# Reading a Nanobody Interface, One Edit at a Time

The target is a DNA-binding helix-turn-helix protein from the Terrabacteria group. The binder, a nanobody, covers a surface with two characters: a helical face where greasy side chains sit among charged ones, and a strand near the chain's end whose backbone is free to pair with another strand. Structures and binding effects alike are computed, the effects coming from how a structure prediction model judges each interface; nothing here is measured.

Target sequence: MDDLDRYIAEQMKDPAFREEHERTRLEFALTELLITARMEQDLTQKELAEKSGVRQSNISRIEKGQAVPSLVTLDKIAKALGKEVQVSFV

Starting binder sequence: QVQLVESGGGLVQAGGTLKLSCAASGSTSGIISMAWYRQAPGKQRELVASIIEDIIIVYADSVKGRFTISKDNAENTLYLRMNSLKPEDTAVYYCKALLLVRLRTYDYWGQGTQVTVSS

Folding the sequences together gives this model.
């Protein structure tokens, strides 16, 4: 266990840090899903852009974790990949 | 480390129903998504359904309306209820967990459970 791991564990006691960490969990999971689904179909980012109508630069930023897709953008990408997205609130 | 164990596969006639389970054990607090994938002989593994942070659910178009993914957080168990099964659903079904640990992501996979749908 390195010093970074210990630092993060202590930071999770801080409510503000914990809230930010929870926000990034969704972003990491969405990013991984989009990358994996694109590669499942052997598509480049450019090819996905062409299929979805979403700019390649936007796809690149999303996959790098530098942007969060709008619901419309997520829907366009999912449809281009033959997927349906459902959202539920608790 | 996370271990994933699938169960519930088997042989079923077209139109039938199966419920798959995937029990997660070990250091499960870092799991940010769980998913079912399948791989038919001679084909690439493909996503069937995913549940992200218990909020976002994604289905492949080929299973939409027939399959339902759900998760029991108290038991750390992922389910896939498969209705109206078709021969083309025949595959090995794999459970996958994506973990976020120390700002890095890690994939963990189960060993798979066979689903065979006869016509």
């Amino acid at each position: 266990m390195d010093d970074l791991d210990r630092y993060i564990a202590e930071q999770m006691k801080d409510p503000a840090f914990r809230e930010e960490h929870e926000r990034t969990r969704l972003e990491f999971a969405l990013t991984e899903l989009l990358i994996t689904a694109r590669m499942e179909q052997d598509l480049t980012q450019k090819e996905l852009a062409e299929k979805s109508g979403v700019r390649q630069s936007n796809i690149s930023r999303i996959e790098k974790g530098q942007a969060v897709p709008s619901l419309v953008t997520l829907d366009k990408i999912a449809k281009a990949l033959g997927k349906e997205v459902q959202v539920s609130f608790v | 480390q996370v271990q994933l164990v699938e169960s519930g596969g088997g042989l079923v006639q077209a139109g039938g129903t199966l419920k798959l389970s995937c029990a997660a054990s070990g250091s499960t607090s870092g799991i940010i998504s769980m998913a079912w994938y399948r791989q038919a002989p001679g084909k690439q593994r493909e996503l069937v359904a995913s549940i992200i942070e218990d909020i976002i659910i994604v289905y492949a178009d080929s299973v939409k309306g027939r399959f339902t993914i759900s998760k029991d957080n108290a038991e750390n168990t992922l389910y896939l209820r498969m209705n109206s099964l078709k021969p083309e659903d025949t595959a090995v079904y794999y459970c996958k967990a994506l973990l976020l640990v120390r700002l890095r992501t890690y994939d963990y996979w189960g060993q798979g459970t066979q689903v065979t749908v006869s016509s």

Binder numbering is sequential along the chain, not a standard antibody scheme.

In the starting model, the binder's CDR2 runs along the target's strand. Ile55, Ile57 and Tyr59 pair backbone to backbone with the target's Ser88, Gln86 and Glu84. Nearby, the binder's Ile52 and Ile56 reach the helical residues Leu33 and Leu30, and its Glu53 forms a salt bridge with the target's Arg25. CDR1 contributes Ile32, which rests against Arg25, Phe28 and Ala29. CDR3 adds Leu98 against Glu32 and Leu100 against Arg25 and Phe28. Each mutant below is built on the best design so far, so try to guess each outcome before reading on.

## 1. p.Ser29Thr

The first edit is in CDR1. Ser29 lies at the margin of the interface, with only a slight contact to the target's Arg25. Threonine keeps the hydroxyl and adds one methyl group.

The p.Ser29Thr mutant is predicted to be neither a stronger nor a weaker binder than the starting design, which stays the best so far. Thr29 still only grazes Arg25. Elsewhere, the binder's Leu103 gains a contact with Ile8 while Tyr37 loses one with Thr36. A small polar swap at the margin probably has little to act on.

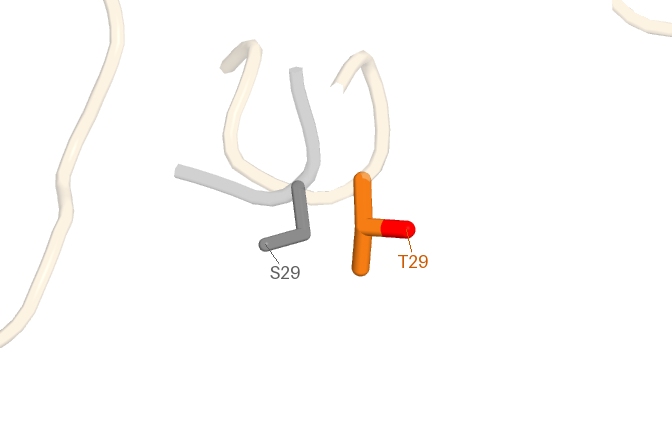
Close-up of p.Ser29Thr, with the old side chain in gray and the new one in orange; no target residue (blue) is close enough to be drawn. Only one of the repeated predictions is pictured each time, with dashes for its possible hydrogen bonds; some don't hold up in repeat predictions, and the text doesn't count them.

## 2. p.Ile52Gln

Ile52 is in CDR2, where its side chain packs against the target's Leu33. The edit replaces a greasy side chain with a polar one of broadly similar length.

With p.Ile52Gln applied, binding to the target is presumably much reduced, and the starting design remains the base. The model does not place Gln52 with confidence, so its new contacts cannot be read. The likely reason is polarity: glutamine's amide is a poor match for a greasy leucine.

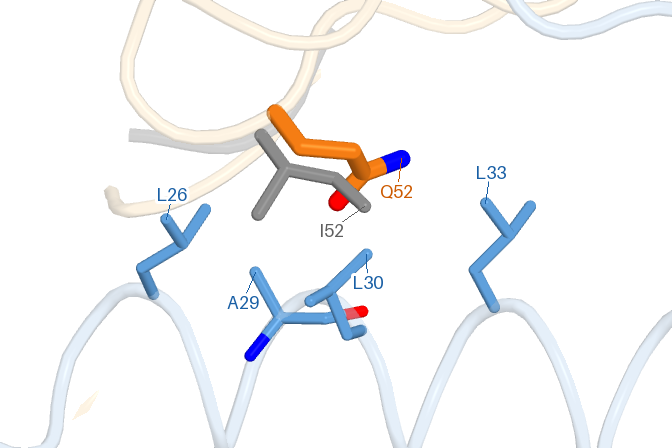
Close-up of p.Ile52Gln beside the target's Leu26, Ala29, Leu30 and Leu33.

## 3. p.Ile52Gln, p.Ile55Leu and p.Ile57Phe

This mutant repeats the glutamine edit and adds two more in CDR2. Ile55 and Ile57 pair through their backbones with the target's Ser88 and Gln86. Both replacements stay hydrophobic, and phenylalanine brings an aromatic ring.

In this triple mutant, recognition of the target is predicted to be far poorer, and the starting design is kept. None of the three new residues has a trustworthy position. Gln52 is a plausible culprit, since it also accompanies a large predicted loss on its own, but the result cannot judge Leu55 or Phe57.

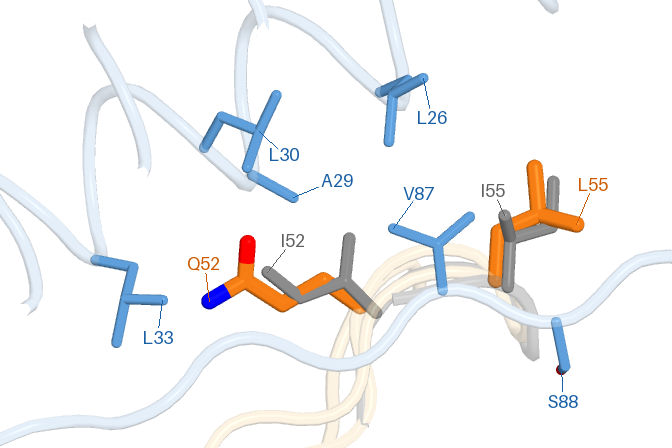
Close-up of p.Ile52Gln and p.Ile55Leu, laid onto the earlier design's pose, near the target's Leu30, Leu33, Val87 and Ser88.

## 4. p.Ile32Val, p.Ile52Val and p.Ile55Arg

Here two isoleucines are shortened to valine. Ile32, in CDR1, packs on the target's Arg25, Phe28 and Ala29; Ile52 packs on Leu33. The third edit puts a long, positively charged arginine at position 55, whose backbone pairs with Ser88.

Should the binder carry all three edits, its affinity for the target is expected to fall sharply, so the starting design is retained. The new residues are not confidently placed. Lost greasy bulk and an added charge could each contribute, but the trial cannot separate them.

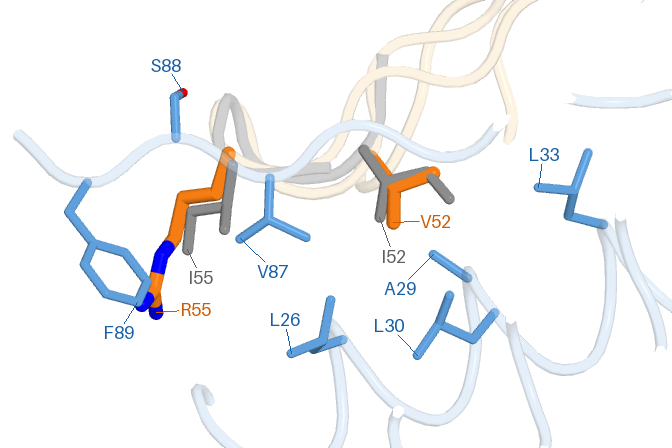
Close-up of p.Ile55Arg and p.Ile52Val, laid onto the earlier design's pose, near the target's Leu30, Leu33, Val87 and Phe89.

## 5. p.Ile32Leu

This edit tests position 32 alone. Isoleucine and leucine have the same atoms and similar greasiness, but branch at different points. The old side chain packs on the target's Arg25, Phe28 and Ala29.

The p.Ile32Leu mutant is predicted to be a far weaker binder, and the starting design stays in place. Leu32 has no reliable modelled position. As greasiness barely changes, the difference in side-chain shape is the likelier cause, though no readable contact confirms it.

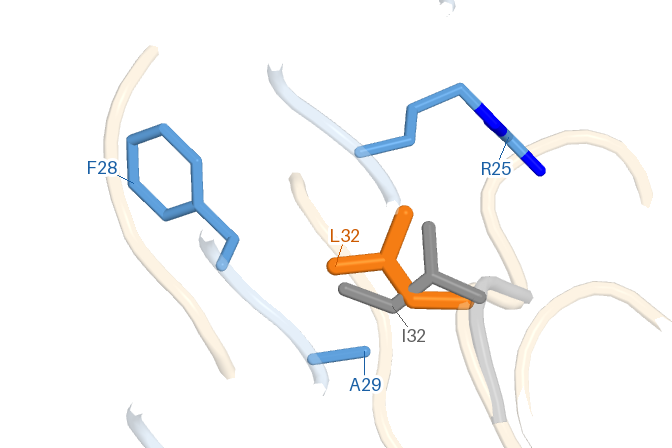
Close-up of p.Ile32Leu, laid onto the earlier design's pose, with the target's Arg25, Phe28 and Ala29.

## 6. p.Leu98Lys

Leu98 sits in CDR3 and packs against the target's Glu32. Lysine offers a positive charge to that negative residue, at the price of a greasy side chain.

With p.Leu98Lys applied, binding to the target is presumably much reduced; the starting design carries on. The model gives Lys98 no dependable position, so there is no sign of a salt bridge to Glu32. Opposite charge alone evidently does not secure a good prediction, and losing the hydrophobic side chain may matter more.

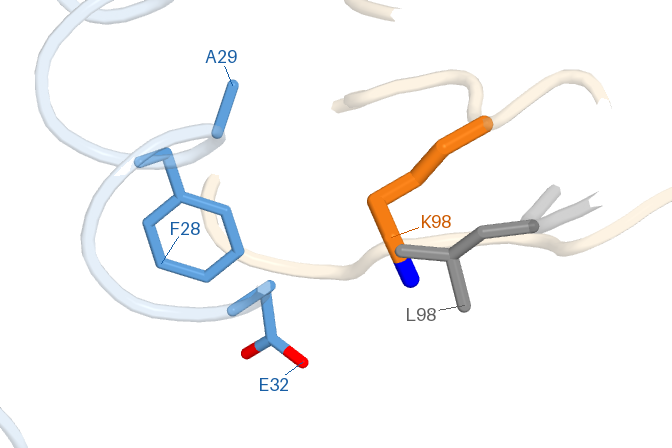
Close-up of p.Leu98Lys near the target's Phe28, Ala29 and Glu32.

## 7. p.Ile57Tyr, p.Leu100Gln and p.Asp107Arg

One edit here is in CDR2 and two are in CDR3. Ile57 pairs through its backbone with the target's Gln86. Leu100 packs on Arg25 and Phe28. Asp107 lies close to Glu32, an unfavorable meeting of like charges that arginine would reverse.

In this triple mutant, recognition of the target is predicted to be poorer, and the starting design is kept. Yet the model shows new contacts: Tyr57 keeps the backbone pairing and packs on Ser88, Gln100 hydrogen-bonds to His21, and Arg107 forms salt bridges with Asp5 and Glu32. Against these, Leu100's contacts with Arg25 and Phe28 disappear, as does Leu47's backbone hydrogen bond to Glu40. Losing the greasy contact with Phe28 may outweigh the gains, but the edits are not tested apart.

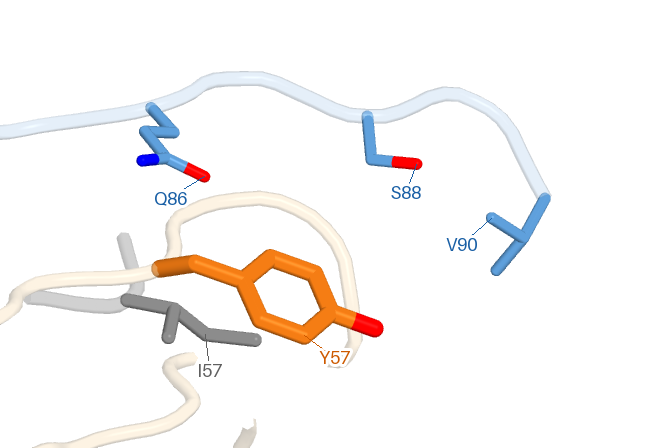
Close-up of p.Ile57Tyr with the target's Gln86, Ser88 and Val90.

## 8. p.Ile32Leu, p.Ile55Phe and p.Val58Ile

The leucine edit at position 32 returns with two CDR2 edits. Ile55 pairs through its backbone with Ser88, and its replacement is a larger aromatic residue. Val58 packs on the target's Leu33 and Lys83; isoleucine adds one carbon.

Should the binder carry this set, its affinity for the target is expected to fall sharply, leaving the starting design as the base. No new residue is placed with confidence. Leu32 also goes with a large predicted loss when alone, so it may account for much of this one; Phe55 and Ile58 remain unjudged.

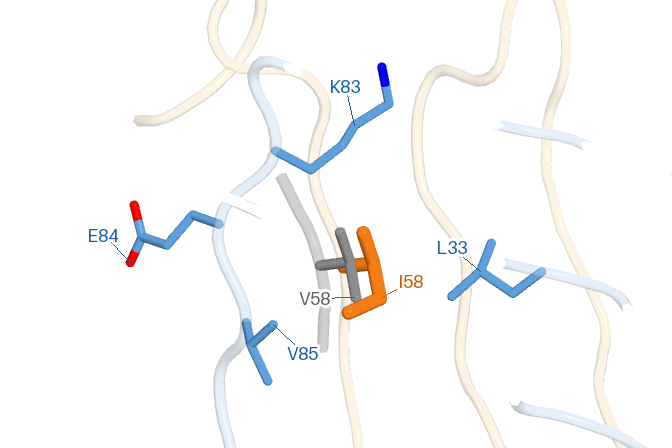
Close-up of p.Val58Ile near the target's Leu33, Lys83, Glu84 and Val85.

## 9. p.Gly30Asn, p.Ile55Leu and p.Arg102Leu

This mutant touches three loops. Gly30, in CDR1, makes only a slight contact with Arg25. Ile55, in CDR2, pairs through its backbone with Ser88. Arg102, in CDR3, only skims Met1 and Ile8, and the edit exchanges its charge for a greasy side chain.

The triple mutant is predicted to be the stronger binder, and it becomes the best design so far. Leu55 keeps its pairing with Ser88 and now packs on Val87, while Leu102 packs on Ile8 and Ala9. Asn30 still hardly meets Arg25, and two contacts are lost: Tyr37 with Thr36, and Val58 with Leu33. The added greasy contacts are a reasonable explanation, although the three edits share the credit.

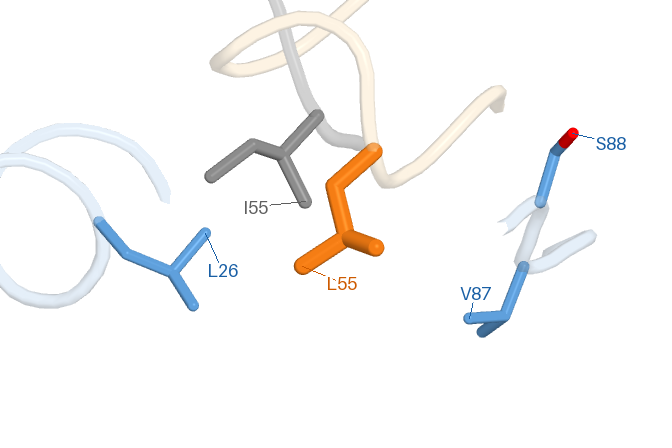
Close-up of p.Ile55Leu with the target's Leu26, Val87 and Ser88.

## 10. p.Asn30Tyr, p.Val58Asn and p.Leu102Ile

Starting from the new base, Asn30 becomes a large aromatic residue. Val58, which packs on Lys83, becomes polar. Leu102, which packs on Ile8 and Ala9, becomes isoleucine, equally greasy but differently branched.

With these edits applied, binding to the target is presumably much reduced, and the design with Asn30, Leu55 and Leu102 is retained. The model settles none of the new side chains. Asparagine's polarity at position 58 is one possible cause, but nothing here isolates it.

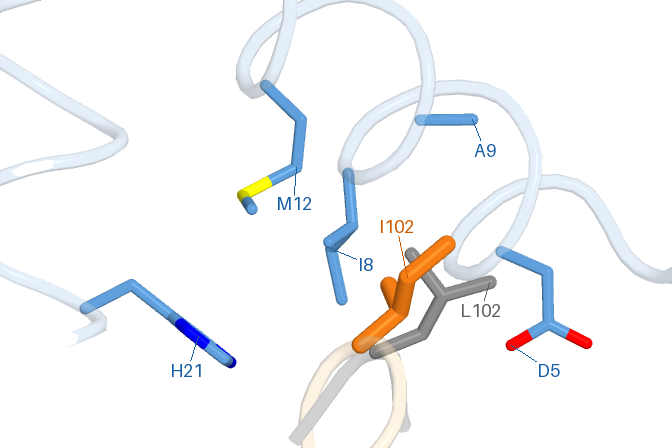
Close-up of p.Leu102Ile, laid onto the earlier design's pose, near the target's Asp5, Ile8, Ala9, Met12 and His21.

## 11. p.Ile57Phe

Phenylalanine now comes to position 57 alone. Ile57 pairs through its backbone with the target's Gln86, and its side chain has no listed packing partner.

In the p.Ile57Phe mutant, recognition of the target is predicted to be better, and this edit is carried forward. Phe57 preserves the backbone pairing with Gln86 and adds packing on Ser88. The larger aromatic side chain probably helps by covering more of the strand.

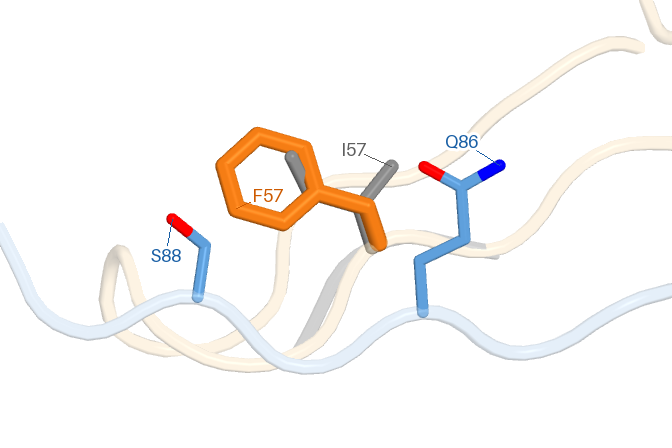
Close-up of p.Ile57Phe with the target's Gln86 and Ser88.

## 12. p.Ile52Phe, p.Asp54Arg and p.Leu102Tyr

Ile52, packed on Leu33, gives way to a larger aromatic residue. Asp54, also in CDR2, has only marginal contact with Ser88 and Val90, and its charge is reversed. Leu102, packed on Ile8, becomes tyrosine, which is bulkier and carries a hydroxyl.

Should the binder carry these edits, its affinity for the target is expected to fall sharply, so the design with Phe57 remains the best so far. All three replacements lack a confident position. Excess bulk at 52 or 102 is a possible cause, but the trial cannot say which edit does the harm.

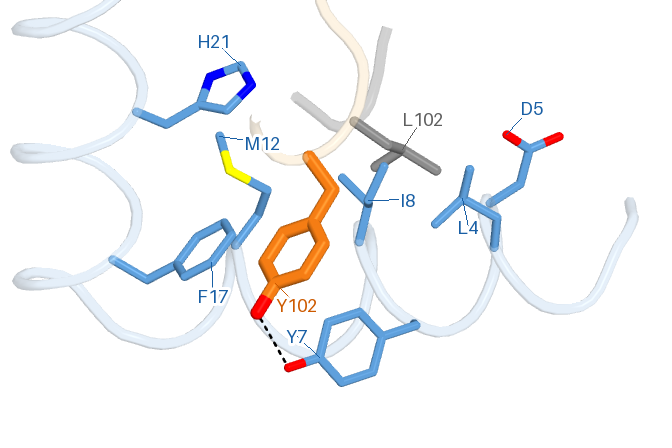
Close-up of p.Leu102Tyr near the target's Asp5, Ile8, Met12, Phe17 and His21.

## 13. p.Ser29Thr

The first edit is tried again on the improved background. Ser29 still makes only a slight contact with the target's Arg25.

The p.Ser29Thr mutant is predicted to be neither stronger nor weaker, and the base is unchanged. This time Thr29's backbone forms a hydrogen bond to Arg25. That bond does not come from the new side chain, and its appearance brings no clear predicted gain.

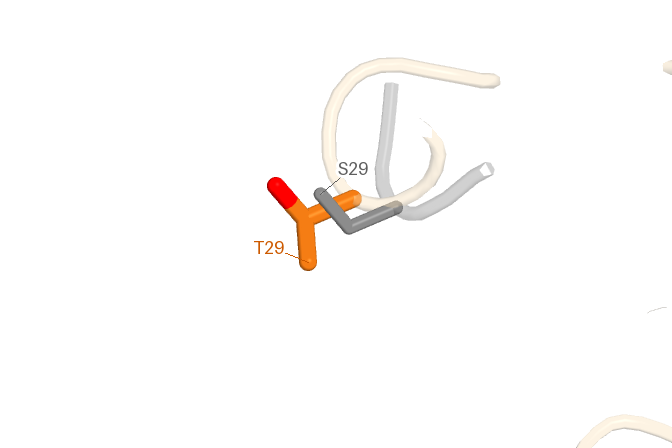
Close-up of p.Ser29Thr on the improved background, with no target residue close enough to be drawn.

## 14. p.Leu103Met

Leu103, in CDR3, packs on the target's Ile8, His21 and Phe28, and its backbone hydrogen-bonds to His21. Methionine is also hydrophobic, but longer and more flexible.

With p.Leu103Met applied, binding to the target is presumably maintained, and Leu103 stays in the base. Met103 makes every one of the same contacts. The pocket seems to accept either greasy side chain.

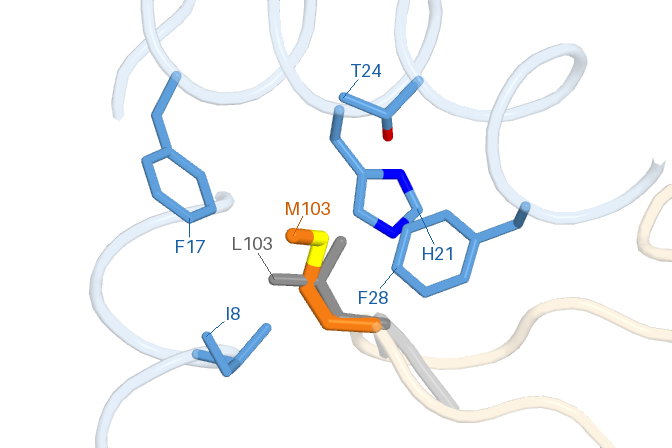
Close-up of p.Leu103Met with the target's Ile8, Phe17, His21, Thr24 and Phe28.

## 15. p.Ser29Val, p.Ile32Leu and p.Tyr59Trp

Two CDR1 edits join one in CDR2. Ser29 barely meets Arg25; Ile32 packs on Arg25, Phe28 and Ala29; Tyr59 pairs through its backbone with Glu84 and packs on Gln86. Tryptophan is aromatic too, but larger.

In this triple mutant, recognition of the target is predicted to be poorer, and the base stands. Oddly, Val29, Leu32 and Trp59 all keep their predecessors' listed contacts. One new blemish is the binder's Asp61 coming near Glu84, where like charges should repel. That may contribute, but the contacts do not fully explain the loss.

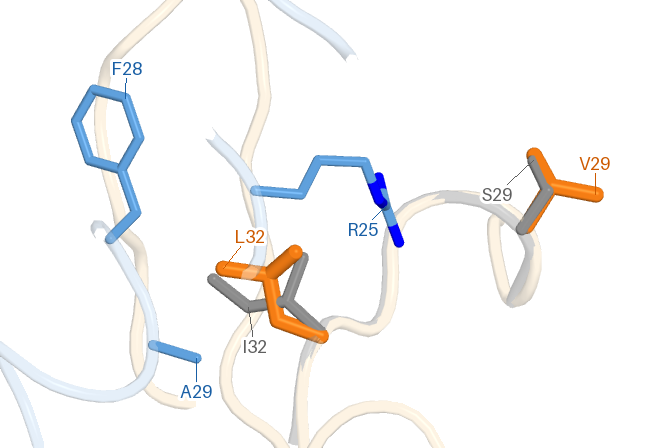
Close-up of p.Ile32Leu and p.Ser29Val with the target's Arg25, Phe28 and Ala29.

## 16. p.Ile31Thr

Ile31, in CDR1, meets the target through a backbone hydrogen bond to Arg25. The edit swaps its greasy side chain for a smaller, polar one.

Should the binder carry p.Ile31Thr, its affinity for the target is expected to hold steady, and Ile31 is kept. Thr31 retains the backbone bond, and the binder's Gln44 gains a hydrogen bond to Asp42. Since the contact at 31 runs through the backbone, the side chain probably matters little.

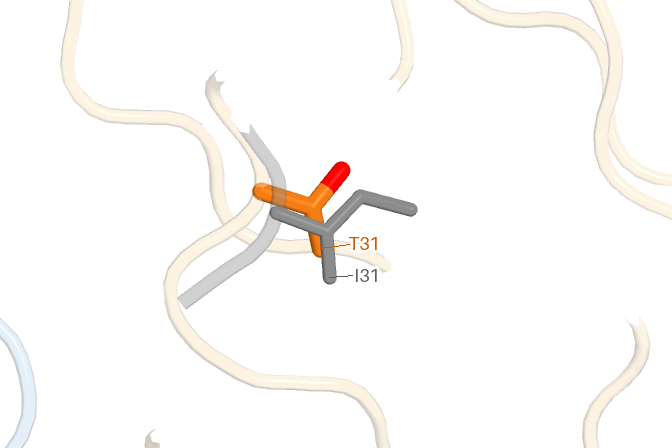
Close-up of p.Ile31Thr, with no target residue close enough to be drawn.

## The final design

The best design overall is the one reached with p.Ile57Phe. It differs from the start by Asn30, Leu55, Phe57 and Leu102, and is predicted to bind better, with moderate confidence in its modelled interface.

Final binder sequence: QVQLVESGGGLVQAGGTLKLSCAASGSTSNIISMAWYRQAPGKQRELVASIIEDLIFVYADSVKGRFTISKDNAENTLYLRMNSLKPEDTAVYYCKALLLVLLRTYDYWGQGTQVTVSS

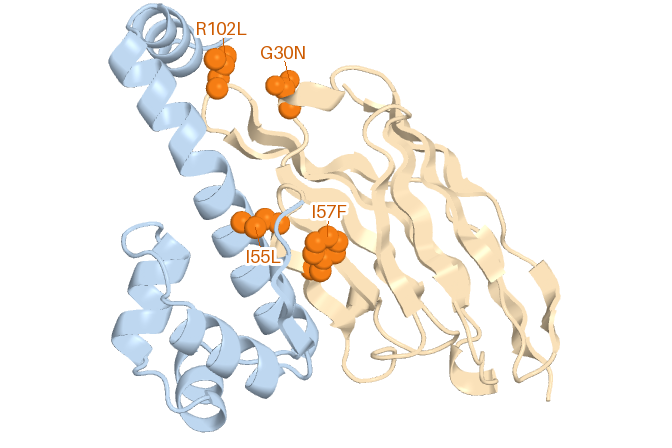
The whole final complex, with the target in pale blue, the binder in pale orange and the side chains that differ from the start as orange spheres.

## What this target wants from a binder

The predictions favor a CDR2 that pairs with the target's strand through residues 55, 57 and 59 while offering it hydrophobic side chains. Phenylalanine at 57 has the clearest support, because it is tested alone. Leucine at 55 and at 102 belongs to a set predicted to improve binding, so each is promising but not individually proven.

Against the helical face, they favor keeping isoleucine at 32 and 52 and leucine at 98. Even leucine is predicted to be costly at 32, as is glutamine at 52 or lysine at 98. Leucine at 100 also looks worth keeping, though its only replacement comes within a group. Position 103 accepts leucine or methionine, while 29 and 31 tolerate threonine and offer little obvious leverage.

Charge deserves care. The binder's Glu53 and Lys64 form salt bridges with the target's Arg25 and Glu84, and are sensible to preserve, though neither is tested. Asp107 sits uneasily near Glu32, but its reversal is tried only in a weaker-predicted group, so that question stays open. The broad caution is against trading a buried greasy contact for polarity or charge, even when an opposite charge is close by.